The target is a protein-tyrosine-phosphatase from Entamoeba.

Target sequence: MKSQTLDIKSITPRCESFRSSFSPFSDVEISLPPKICKTPEPWTMMKNRHRRLTLDEFCLSPNSPDVISYDESQRVCDTVLPSEPTLIGVRTIDLSTLKQVIKDHVYVEIIDCRYPYEYNAGHIKGALNLWNEDLLLNHFPIEKDLPQSPSILLFYCEFSGTRAPALARHFRRTDQHSCNPYLIYKEVYLIDKGLCEVFEHYNEICEGEYIEMNDERFVVQKKECSRIVAYIRKGRQVSSPRHSNITPLSLSANSI

Starting minibinder: MKSEKLEKITKIMEEEFVEGKEFIMPLGALPNEIFDELEDELDELDKVEYKYQKALRELRKKQ

All structures and substitution effects described here come from computational prediction, not measurement.

## Variant 1: F35I

In the binder's second helix, F35 rests against the target's A166 and R169. What does F35I do?

The modelled interaction gets stronger, and this variant becomes the template for further substitutions. I35 keeps only the R169 contact, but the binder shifts, bringing its M25, L27 and I34 against target S160, A166 and L55, respectively. The benefit may come from this repositioning.

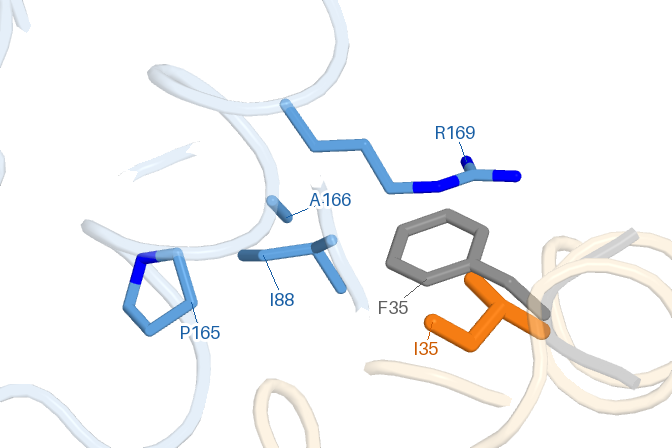
F35I near target A166 and R169, with the old side chain gray, the new one orange and target residues blue. In every panel, a dashed line is a polar contact in that particular model; the text counts only contacts that most of the models share.

## Variant 2: F23N, M25T, K54Y

Binder F23 touches target L53, M25 meets target T92, S160 and L190, and K54 forms a salt bridge with target E212. How do F23N, M25T and K54Y fare together?

Predicted affinity is lower, so the template stays. In a shifted pose, N23 meets target H50, T25 meets L53, and Y54 hydrogen-bonds to E212. Either the loop's reduced hydrophobic surface or the lost salt bridge could be responsible.

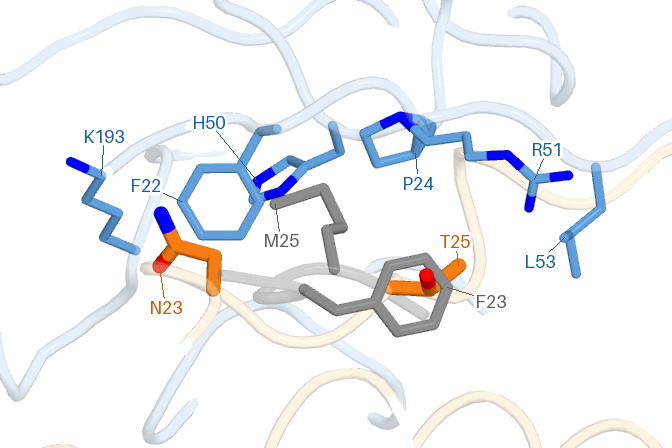
F23N and M25T near target H50 and L53, with the old binder overlaid on the new pose.

## Variant 3: K8E

K8, in the binder's first helix, lies against target E57 and F58 and hydrogen-bonds to the E57 backbone. What follows from K8E?

It is predicted to impair binding severely and is dropped. No reliable pose emerges. Glutamate cannot donate that hydrogen bond, and E57 probably repels it.

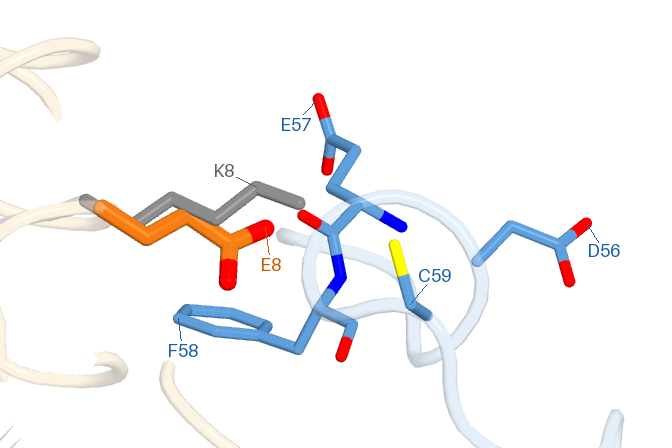
K8E overlaid on the template's pose, beside target E57 and F58.

## Variant 4: F23Y, I35W, L56F

Binder F23 touches target L53, I35 touches target R169, and L56 has no consistent partner. What happens with F23Y, I35W and L56F?

Predicted affinity is about the same, and the template is retained. Y23 meets target R49 and H50, while W35 spreads across target I88, P165, A166 and R169. The binder shifts, and contacts lost by its E16 and M25 may offset these gains. Position 35 apparently has room for a large ring.

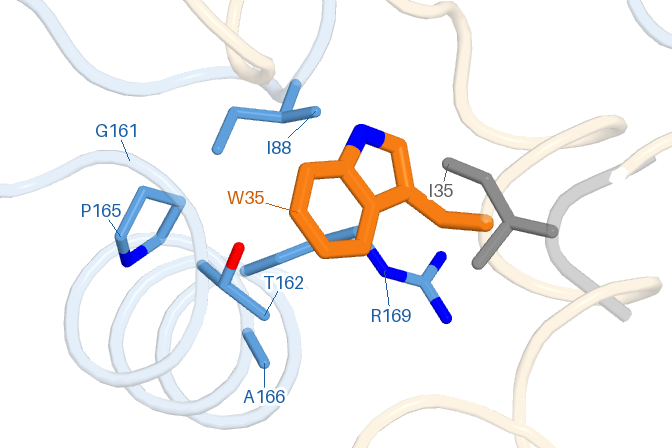
I35W among target I88, P165, A166 and R169.

## Variant 5: V18K, I24H, A29N

Binder V18 makes no lasting target contact. In the loop, I24 lies against target R49 and K193, and A29 shares a backbone hydrogen bond with target L53. What do V18K, I24H and A29N do?

The modelled interaction gets much stronger, and all three enter the template. The pose adjusts, with N29 against target R52, H24 grazing target H50, and K18 still without a partner. Polar loop residues may suit this basic stretch of the target, but no single substitution can be credited.

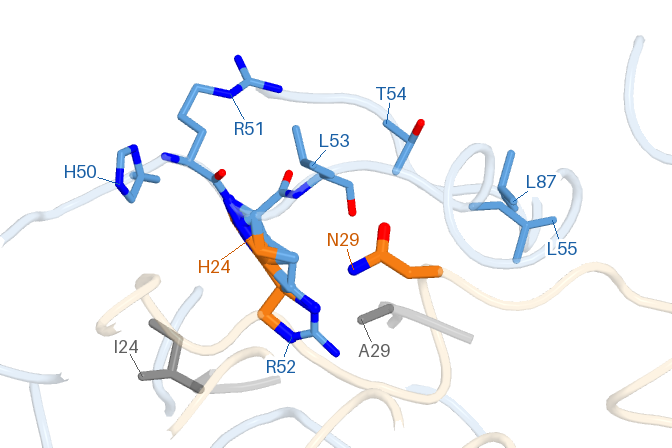
I24H and A29N near target H50, R52 and L53.

## Variant 6: I34L

In the binder's second helix, I34 contacts target F58. Does the change of shape in I34L matter?

It is predicted to stabilize the complex and is carried forward. L34 reaches both F58 and L60 of the target, and the binder resettles so that its E16 gains contacts with target H50 and the R51 backbone. Leucine branches farther from the backbone, which probably suits both the helix and this hydrophobic patch.

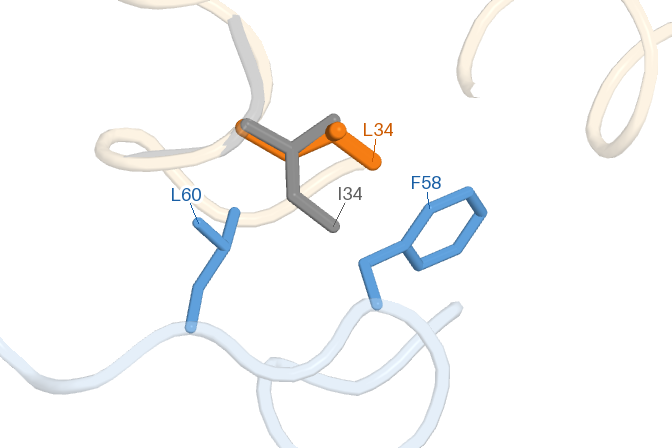
I34L beside target F58 and L60, with the old binder overlaid on the new pose.

## Variant 7: M13F, F23L, M25K

Binder M13, F23 and M25 now all touch target H50, with F23 also meeting target R49 and M25 target L53. What is the effect of M13F, F23L and M25K?

Predicted affinity is far lower, and the template stands. The binder cannot be placed with confidence. Crowding around H50, or a new positive charge near the target's arginines, could contribute.

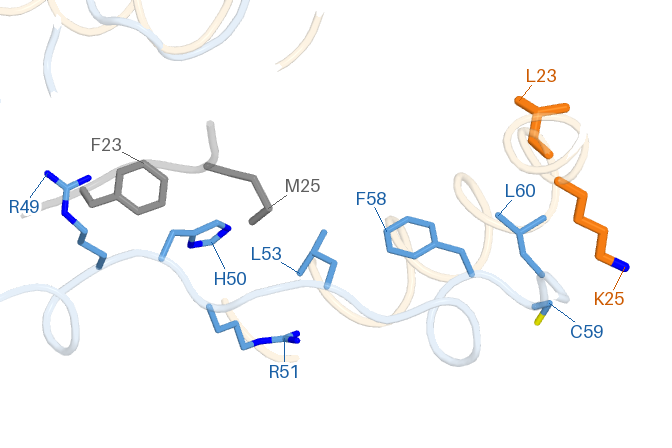
F23L and M25K overlaid on the template's pose, near target R49, H50 and L53.

## Variant 8: P31M

Just before the binder's second helix, P31 sits against target L53 and L55. How does P31M compare?

It is predicted to destabilize the complex greatly and is not kept. The binding geometry becomes uncertain. Since methionine is also nonpolar, proline's value probably lies in its compact ring and its restraint of the loop.

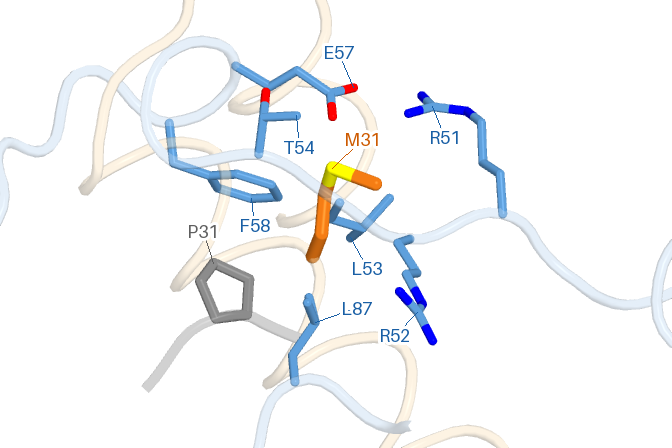
P31M overlaid on the template's pose, near target L53 and T54.

## Variant 9: E49T

E49, in the binder's third helix, touches target G161 and hydrogen-bonds to T162. What does E49T change?

The modelled interaction gets much weaker, so E49 stays. There is no dependable pose to inspect, but threonine's branch next to the backbone may fit poorly where this helix meets the target loop.

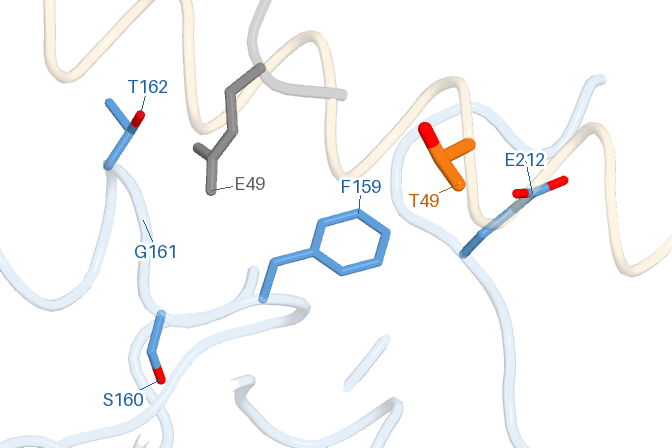
E49T overlaid on the template's pose, beside target G161 and T162.

## Variant 10: E49N

With binder E49 still contacting target G161 and T162, what about E49N?

Predicted affinity is essentially unchanged, and the template keeps glutamate. N49 only brushes target F159, G161 and T162, while binder D46 picks up a hydrogen bond to T162, perhaps compensating. Lost charge or length alone is therefore unlikely to explain the threonine result.

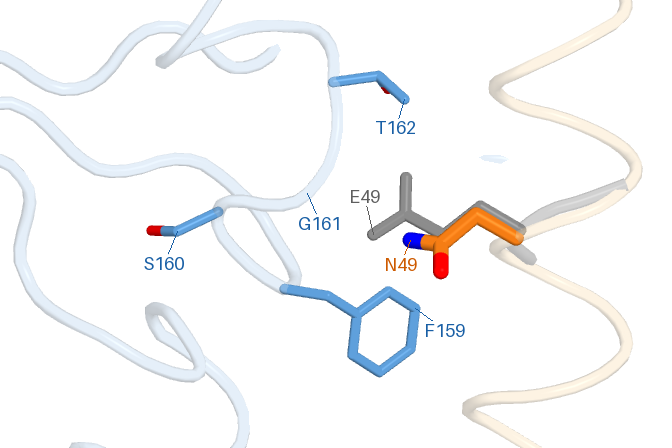
E49N beside target F159, G161 and T162.

## Variant 11: K5R, E14K, F23D

Binder K5 lies against target F58 and L60, E14 has no regular partner, and F23 touches target R49 and H50. How do K5R, E14K and F23D fare?

Together they are predicted to impair binding sharply, and none is retained. No clear docking arrangement appears. Losing the aromatic ring against H50 is a plausible cause, though the other substitutions may share the blame.

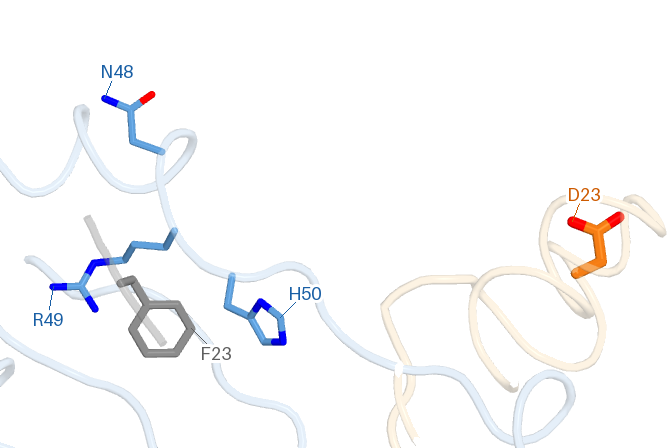
F23D overlaid on the template's pose, near target N48, R49 and H50.

## Variant 12: K8R, L30A, L42M

Binder K8 bonds to the target's E57 backbone and touches F58, while binder L30 and L42 contact target L53 and R233, respectively. What results from K8R, L30A and L42M?

Predicted affinity is much lower, leaving the template as it was. In an altered pose, R8 keeps the F58 contact but loses the hydrogen bond, and A30 and M42 only skim the target. Several anchors seem to loosen at once.

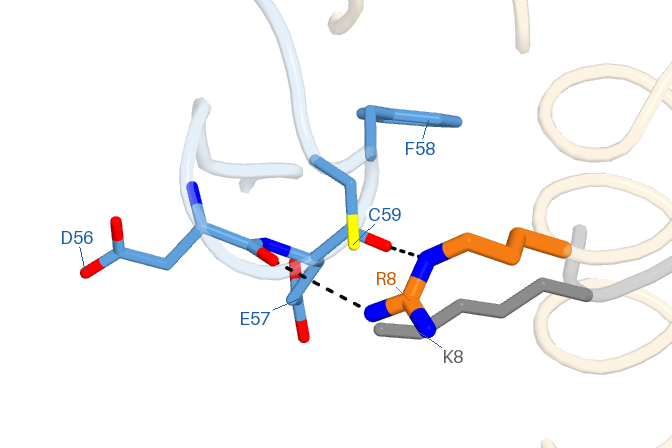
K8R beside target E57 and F58.

## Variant 13: N32L

At the start of the binder's second helix, N32 hydrogen-bonds to target R169 through both side chain and backbone. What does N32L do?

The modelled interaction gets far weaker, and N32 is kept. The binder moves, placing L32 against target L87 and I88. Leucine's side chain cannot hydrogen-bond, and its new hydrophobic contacts apparently do not replace the hold on R169.

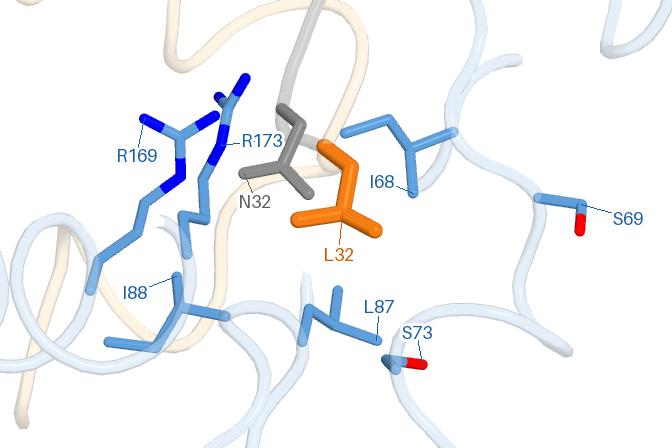
N32L near target L87, I88 and R169.

## Variant 14: E19W, F23K, L42S

Binder E19 has no persistent target contact, F23 meets target R49 and H50, and L42 rests on target R233. What happens with E19W, F23K and L42S?

The combination is predicted to destabilize the complex severely and is set aside. Its pose is unresolved. K23 may be repelled by R49, and serine offers little surface to R233, but these effects cannot be separated.

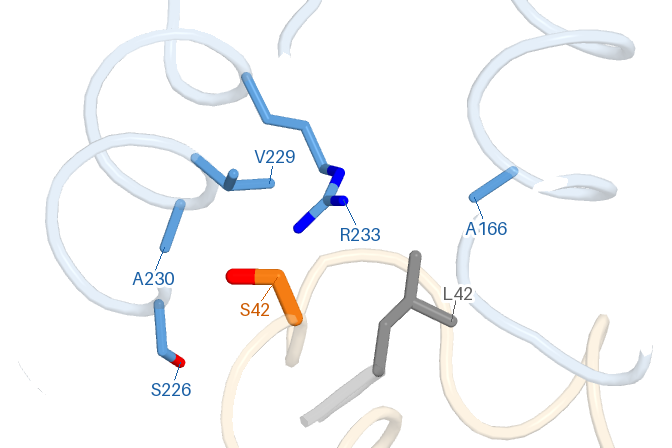
L42S overlaid on the template's pose, near target V229, A230 and R233.

## Variant 15: E16K

In the binder's first helix, E16 forms a salt bridge with target R51 and hydrogen-bonds to H50 and the R51 backbone. How does E16K compare?

Predicted affinity is far lower, so E16 remains. K16 finds no stable partner, and the binder shifts, pulling its K5 off target F58 and L60. Repulsion from this basic loop probably displaces the helix.

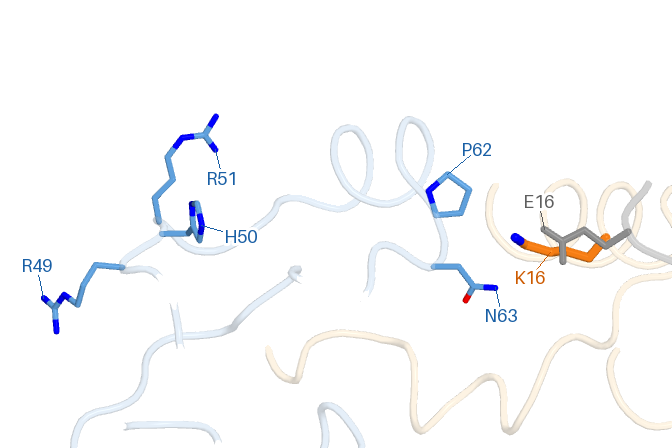
E16K near target R49, H50 and R51.

## What the predictions favor

The best design is variant 6, carrying V18K, I24H, A29N, I34L and F35I, with far higher predicted affinity than the start.

Final sequence: MKSEKLEKITKIMEEEFKEGKEFHMPLGNLPNELIDELEDELDELDKVEYKYQKALRELRKKQ

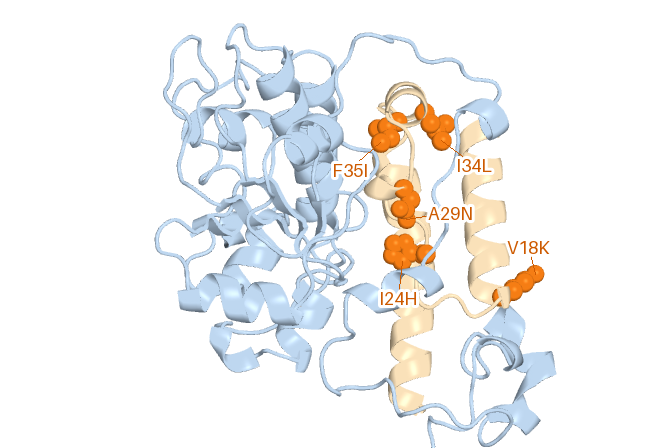
The final complex, with the target pale blue, the binder pale orange and side chains that differ from the start as orange spheres.

The predictions favor covering the target's hydrophobic L53, L55, F58 and L60, using proline at binder position 31 and leucine at 34. They also favor three polar anchors: lysine at 8 for the target's E57 backbone, glutamate at 16 for its H50 and R51, and asparagine at 32 for its R169. At binder position 35, isoleucine is preferred to phenylalanine.

Grouped substitutions suggest, less firmly, an aromatic residue at binder position 23, polar residues at 24 and 29, methionine at 25, and leucines at 30 and 42. Position 49 accepts glutamate or asparagine. For predicted binding, the clearest things to avoid are charge reversal at 8 or 16, methionine at 31, leucine at 32 and threonine at 49.